The target is a bacteriocin-protection protein from Actinomycetes, or possibly one domain of it.

Target sequence: MVVELDELLVPDVAGWRAWLLEHHEASPGVWLVLHKKGGDVTSLAYPAAVEEALCFGWIDGQARRRDDGSSFLRMTPRRPRSVWSPSNVERVARLEREGRMHGSGRAAVRAAQSDGRWARATATPPD

Starting nanobody, numbered sequentially rather than by an antibody scheme: QWQLVESGGGLVQAGGSLRLSCTASGFTSRILLTGWYRQTAGNEREWVAAIDKGGRTLYADSVKGRFTISRDNAKNTVYLQMNSLKPEDTAVYYCAAYVSSLRNPYGIDKYWGQGTPVTVSS

Structure prediction before any mutation:
Amino acid sequence: MVVELDELLVPDVAGWRAWLLEHHEASPGVWLVLHKKGGDVTSLAYPAAVEEALCFGWIDGQARRRDDGSSFLRMTPRRPRSVWSPSNVERVARLEREGRMHGSGRAAVRAAQSDGRWARATATPPD
Amino acid sequence: QWQLVESGGGLVQAGGSLRLSCTASGFTSRILLTGWYRQTAGNEREWVAAIDKGGRTLYADSVKGRFTISRDNAKNTVYLQMNSLKPEDTAVYYCAAYVSSLRNPYGIDKYWGQGTPVTVSS
Repeated sequence: MVVELDELLVPDVAGWRAWLLEHHEASPGVWLVLHKKGGDVTSLAYPAAVEEALCFGWIDGQARRRDDGSSFLRMTPRRPRSVWSPSNVERVARLEREGRMHGSGRAAVRAAQSDGRWARATATPPD
Repeated sequence: QWQLVESGGGLVQAGGSLRLSCTASGFTSRILLTGWYRQTAGNEREWVAAIDKGGRTLYADSVKGRFTISRDNAKNTVYLQMNSLKPEDTAVYYCAAYVSSLRNPYGIDKYWGQGTPVTVSS
């Protein structure tokens, strides 16, 4: 079953974090508007968007066209058994050192640690 | 009507300290995150630090260990303590508040203060 997600435009990465602070528990996900080269719709770019999502136990998915200056990126809460990539494991380590992780992101990490998903991801070098 | 007002800027020698204040009036209970930005002539505003409503703090790499953001809820004021100032910290400093949109229940509105200039002499 495909859930129709709301479209979300925020001005920058701080706006994305503010939205997550308010909505990360109740929202089923959004089509997040991202910056594209030459655009001026938002300054929020893919790397910053993914990092903030991880702080709250959210994950990126499929991209979709929006216009010449922006794109959509599907952002949803992680499912309980979602696979962890080595890249996201490395991002979390840095985010923890930077003091950016939210309690909900740590809970997603602890769940992956408890059932072996974290160990499997850390055994594979990030590309 | 509501506003954000920065204060505390000025002229200081390298190695010195300043404390900036950002005082909010009006819809302070809807503020989810307050940030400090800075801008030099001819450049875009650069993010510096932020504090969310839960008290978690975030810093740009260029200021970590030297700047501290804090909040006094009784005064509706966010502070930026700037220590070990360098000439490259010279800028106009702006606070920004990120609030739940009343016009769009899933949106976030961003509001700026007027700015407070900081000059660090060598």

All structures and binding outcomes here are predicted, and none has been measured.

## Step 1: L33Q and I108Y

L33Q with I108Y versus the starting nanobody, our initial working design: much weaker predicted binding. Binder L33 in CDR1 rests against target R17, while I108 in CDR3 covers target V10, A18 and W19. The variant cannot be docked reliably. A polar glutamine or a bulky tyrosine could upset this packing, but their effects cannot be separated.

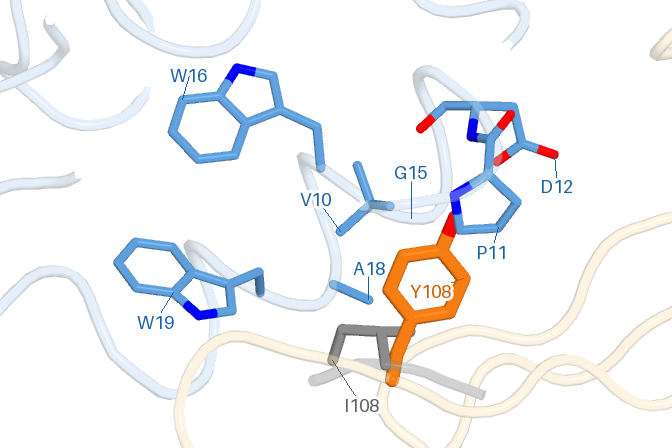
I108Y laid onto the earlier pose, with the old side chain gray, the new one orange, and target residues including V10, A18 and W19 blue. In every panel, a dashed line is a polar contact in that particular model; the description keeps to bonds found in a majority of the models.

## Step 2: D52F

The D52F variant's affinity is estimated to be lower than the working design's. Binder D52 in CDR2 forms a salt bridge with target R17 and touches target L21. Phenylalanine could suit the leucine but cannot balance the arginine's charge, which may be why no clear binding mode emerges.

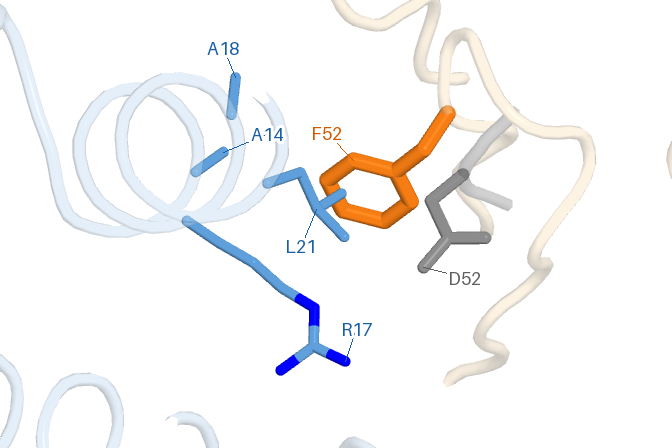
D52F beside target A14, R17, A18 and L21.

## Step 3: L33Y

As a result of L33Y, predicted affinity decreases sharply. The leucine against target R17 becomes a larger, rigid ring with a hydroxyl. The model is too uncertain to give new contacts, so crowding against the target helix is only a guess.

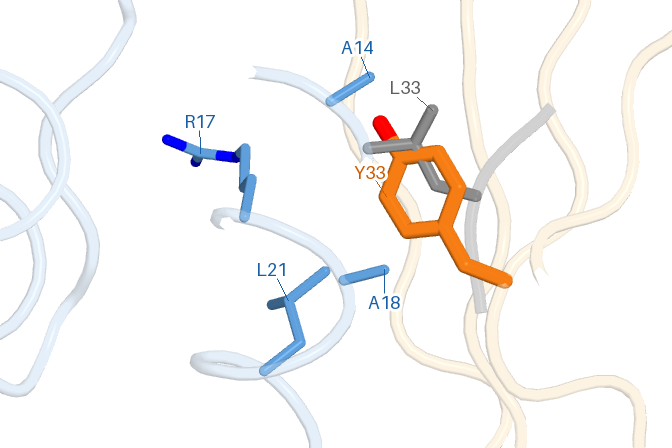
L33Y with target A14, R17, A18 and L21.

## Step 4: D52N

When D52N is applied, contact with the target is expected to weaken. Asparagine is about the size of aspartate and can still hydrogen-bond, but it cannot make the salt bridge to target R17. Although the variant's placement is uncertain, such a conservative replacement suggests that the charge itself matters.

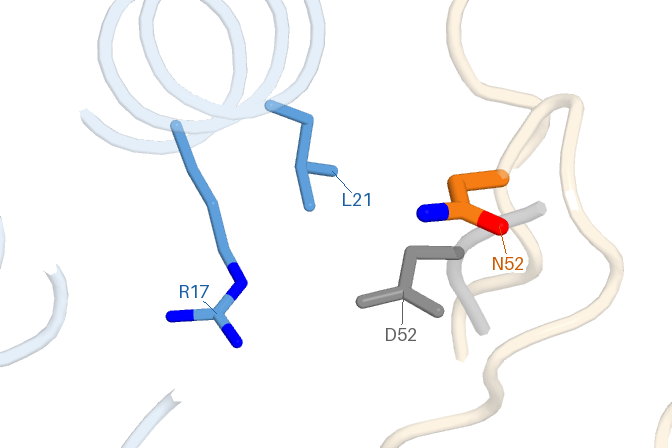
D52N next to target R17 and L21.

## Step 5: Y98D

Y98D versus the working design: far weaker in the prediction. Binder Y98 in CDR3 hydrogen-bonds to target D12 and lies across target D12, A14 and G15. No dependable complex is found with aspartate, which removes the ring's surface and probably brings negative charge close to an acidic residue.

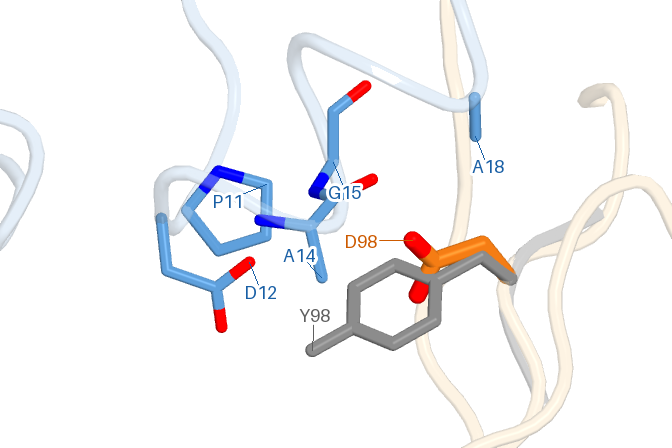
Y98D overlaid on the earlier pose, near target D12, A14 and G15.

## Step 6: L58Y and Y98F

With L58Y and Y98F, affinity is estimated to be well below the working design's. Binder L58 in CDR2 sits against target R17 and R100, where a ring may fit poorly. Meanwhile, F98 lacks the hydroxyl for hydrogen bonding to target D12. The new contacts are unresolved, and either replacement could be responsible.

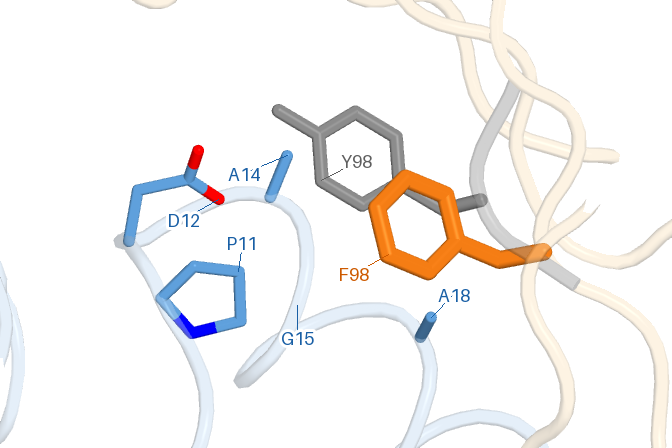
Y98F among target P11, D12, A14, G15 and A18.

## Step 7: L58G and I108T

L58G and I108T together cause a large drop in computed affinity. Glycine removes the side chain that meets target R17 and R100, and threonine puts a hydroxyl where isoleucine meets target V10, A18 and W19. Lost nonpolar packing is a reasonable explanation, though there is no trustworthy pose to check it against.

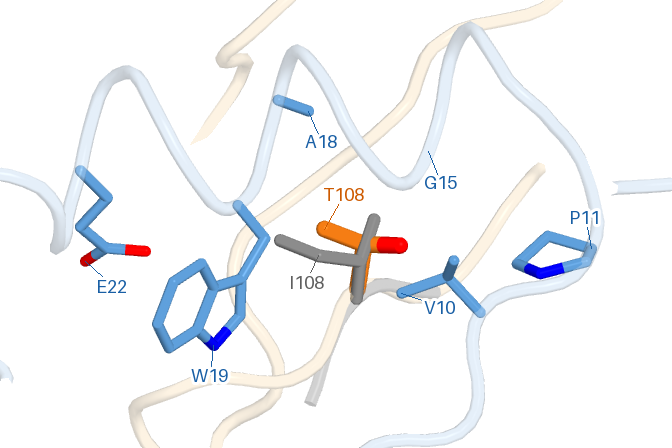
I108T placed on the earlier pose, with target residues including V10, A18 and W19.

## Step 8: L33W

With L33W in place, modelled binding should weaken greatly. Tryptophan needs much more room than the leucine beside target R17, and the nanobody finds no convincing position. As with tyrosine, the ring may simply be too large.

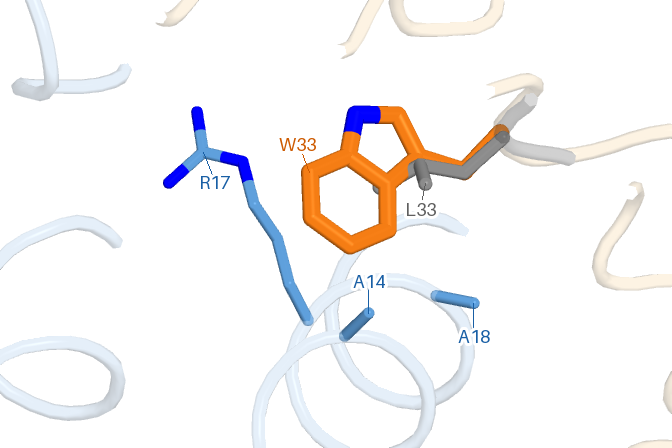
L33W alongside target A14, R17 and A18.

## Step 9: L33F

L33F against the working design: predicted to be much weaker. Again, no reliable contact replaces leucine's with target R17. Phenylalanine has no polar group, so the shared problem of the three aromatics is more likely size or shape than polarity.

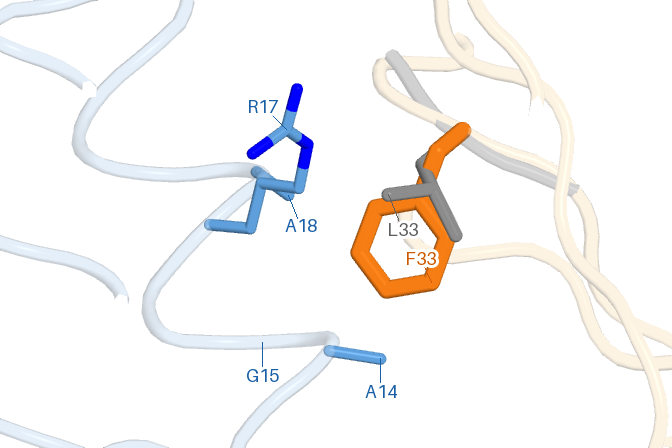
L33F superimposed on the earlier pose, by target A14, G15, R17 and A18.

## Step 10: S100N

The S100N variant's estimated affinity is close to the working design's. Binder S100 in CDR3 only grazes target E22, and asparagine just brushes target H23. Trading one marginal contact for another appears to matter little, and serine stays.

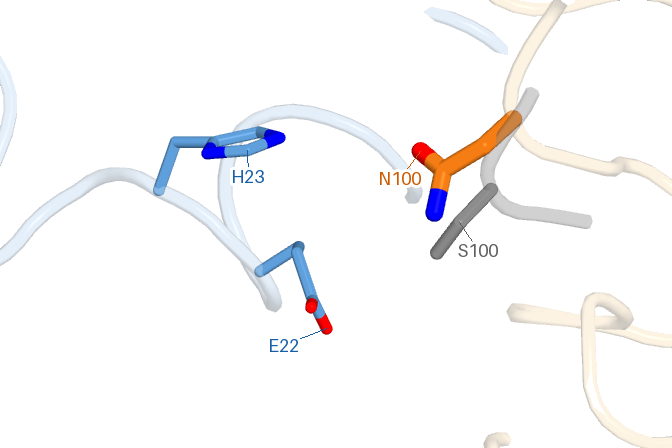
S100N near target E22 and H23.

## Step 11: D52L

Following D52L, predicted affinity falls steeply. Leucine might still suit target L21, but it gives up the salt bridge to target R17, and the docking becomes uncertain. Aromatic, amide and aliphatic replacements all score below aspartate, pointing to the missing negative charge.

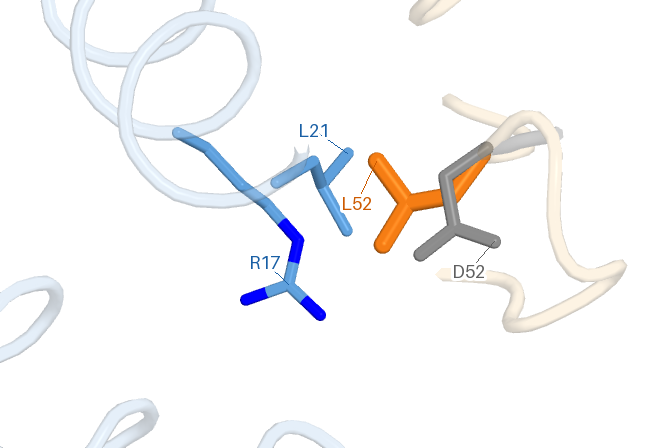
D52L on the earlier pose, with target R17 and L21.

## Step 12: L58D

When L58D is applied, binding is expected to weaken considerably. An acid near target R17 and R100 looks attractive, yet it yields no well-defined complex. Arginine also offers a hydrocarbon stem and a flat face for packing, and leucine probably uses these better than a short carboxylate can.

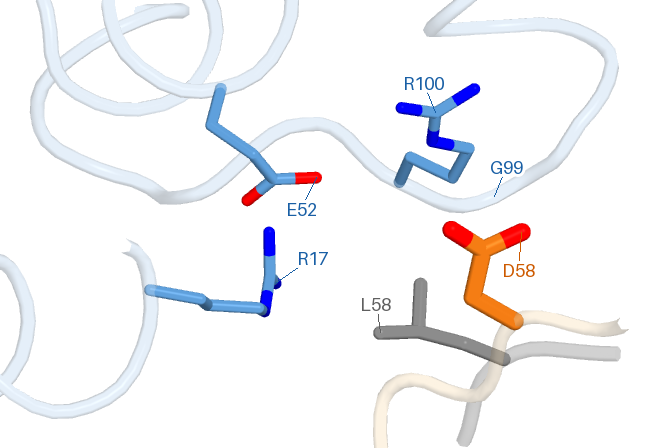
L58D with target R17, E52, G99 and R100.

## Step 13: L32D and Y98E

L32D plus Y98E versus the working design: far weaker computed binding. Binder L32 in CDR1 touches target A18 and E22, while Y98 bonds to target D12. Both replacements trade packing surface for an acid near a target acid. Repulsion is plausible at either site, but the variant's geometry is undetermined.

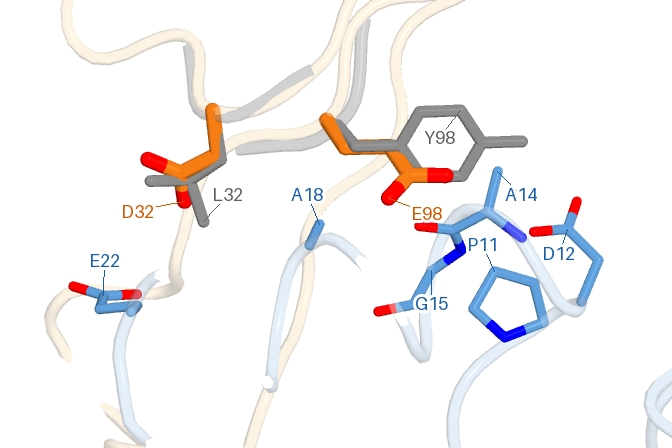
Y98E and L32D laid onto the earlier pose, with target residues including D12, A18 and E22.

## Step 14: S101T

The S101T variant's affinity is estimated to be higher than the working design's. Neither serine nor threonine at this CDR3 position holds a consistent target contact. Elsewhere, binder K53 gains a salt bridge to target E22 and binder I108 reaches target G15, while the backbone hydrogen bond from binder Y106 to target W19 is lost.

The branched threonine may alter the loop's preferred shape, which would make its effect indirect. S101T is carried forward.

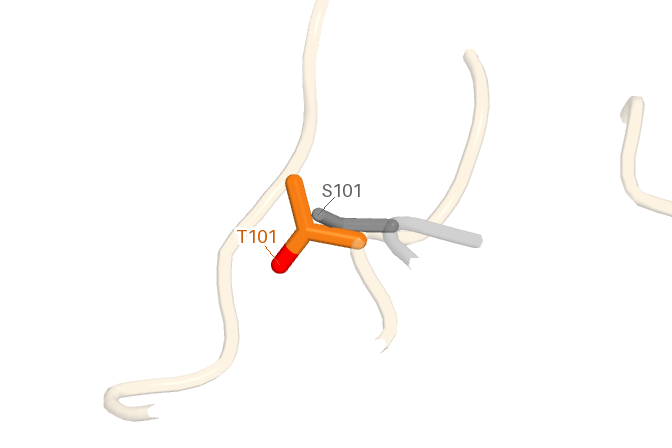
S101T, with no target residue close enough to draw.

## Step 15: K53T and I108V

As a result of K53T and I108V, predicted affinity increases substantially. Binder T53 in CDR2 gives up the salt bridge to target E22 and makes no lasting contact. V108, one carbon smaller than isoleucine, keeps target A18 and picks up E22, leaving target V10, G15 and W19.

Binder L33 now also reaches target L21, and framework Y37 packs against and hydrogen-bonds to target D12. Binder D61 is no longer near the like-charged target E98. In exchange, binder L32 loses target A18 and binder Y98 stops packing against target D12.

The nanobody seems to settle into a better overall fit, though neither replacement can be credited alone. Both join S101T in the working design.

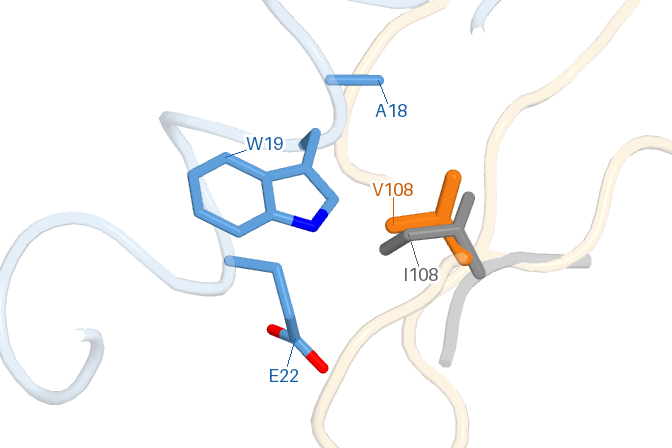
I108V with the old binder laid onto the new pose, beside target A18, W19 and E22.

## Step 16: R103G and K110I

When R103G and K110I are applied, modelled binding should persist about unchanged. Binder position 103 has no stable target contact either way, and isoleucine loses only K110's glancing touch on target P11. Binder L58 adds a contact with target V13. These two CDR3 charges look dispensable, but the pair is not kept.

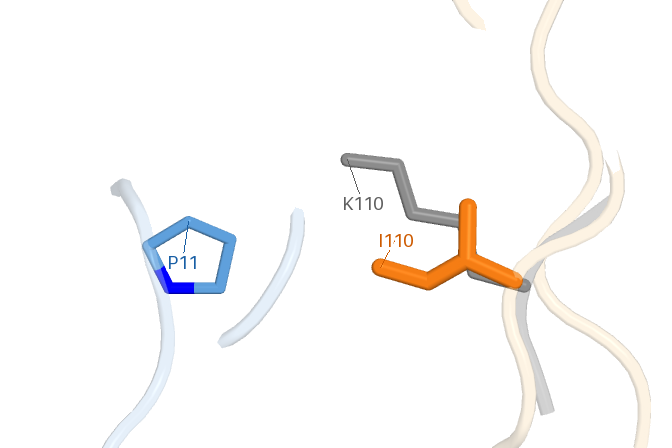
K110I and target P11.

## Step 17: L33Q and L58E

L33Q with L58E versus the working design: much weaker by prediction. Binder L33 lies against target R17 and L21, whereas glutamine only skims target A14 and A18. Binder E58 forms a salt bridge with target R17, replacing leucine's packing against target R17, E52 and R100.

The nanobody shifts, and its framework residues Y37 and W47 lose target D12. New contacts from binder R30, L32 and Y98 to target E22, A18 and P11, respectively, apparently do not compensate, even with the added salt bridge. The working design stays as it is.

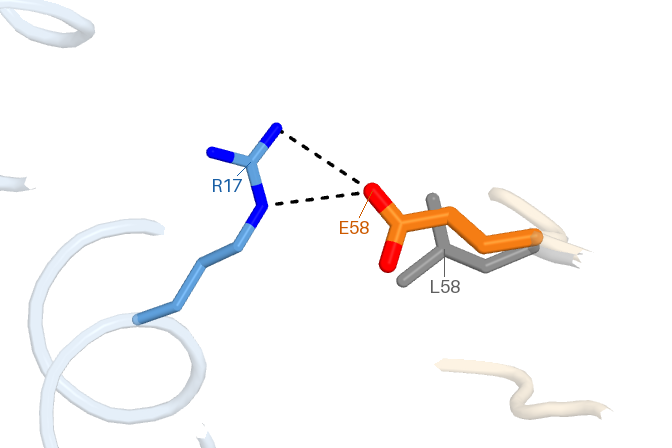
L58E and target R17, with the old binder overlaid on the new pose.

## Step 18: L58P

The L58P variant's affinity is estimated to be far below the working design's. Proline keeps none of leucine's contacts with target R17, E52 and R100, and it may also strain the backbone. Binder L33 loses target L21, and binder Y37 loses target D12. Binder L32, Y98 and Y106 gain packing against target A18, D12 and H23, respectively, but this seems insufficient, and leucine stays.

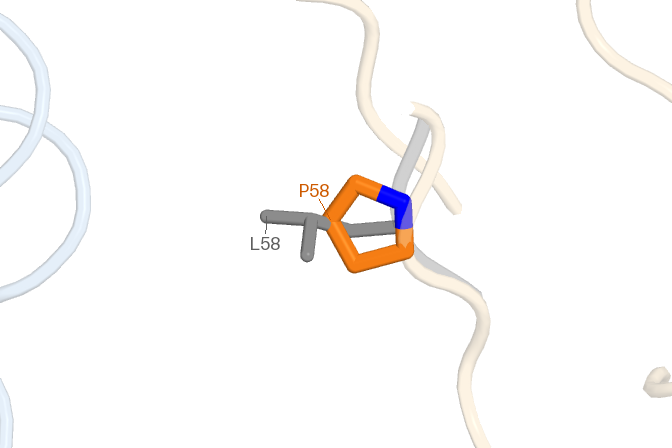
L58P with the old binder laid onto the new pose and no target residue near enough to draw.

## What this target wants

The best design overall carries K53T, S101T and I108V, with a confidently modelled interface and much stronger predicted binding than the start.

Final sequence: QWQLVESGGGLVQAGGSLRLSCTASGFTSRILLTGWYRQTAGNEREWVAAIDTGGRTLYADSVKGRFTISRDNAKNTVYLQMNSLKPEDTAVYYCAAYVSTLRNPYGVDKYWGQGTPVTVSS

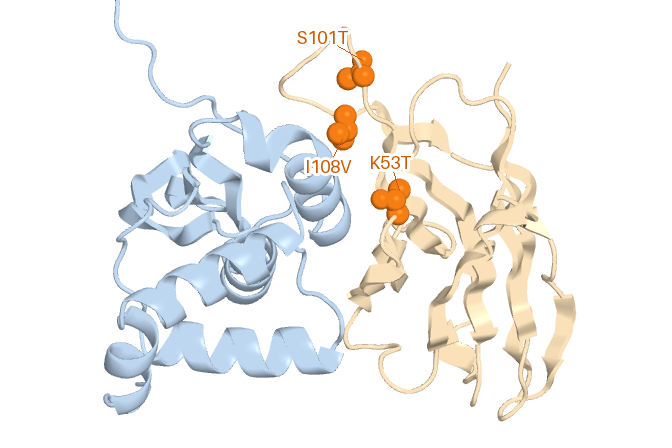
The final complex, with the target pale blue, the binder pale orange, and the K53T, S101T and I108V side chains as orange spheres.

The predictions favor surrounding target R17 with an aspartate at binder position 52 and leucines at 33 and 58. Binder Y98 covers target A14, G15 and A18, while framework Y37 and W47 engage target D12. Further along the helix, binder L32 and V108 meet target E22, and binder residues 105 to 107 make backbone hydrogen bonds with target W19 and H23. Threonine is favored at binder position 101, as is the pairing of T53 with a compact V108, whereas binder positions 100, 103 and 110 tolerate the replacements tried.

The predictions argue against neutralizing binder D52, putting aromatics at 33, or exchanging the packing side chains at 58 and 98 for acids. Proline at 58 is also disfavored. Beyond the D52 salt bridge, they tend to favor a close fit along the target helix over additional charge pairs.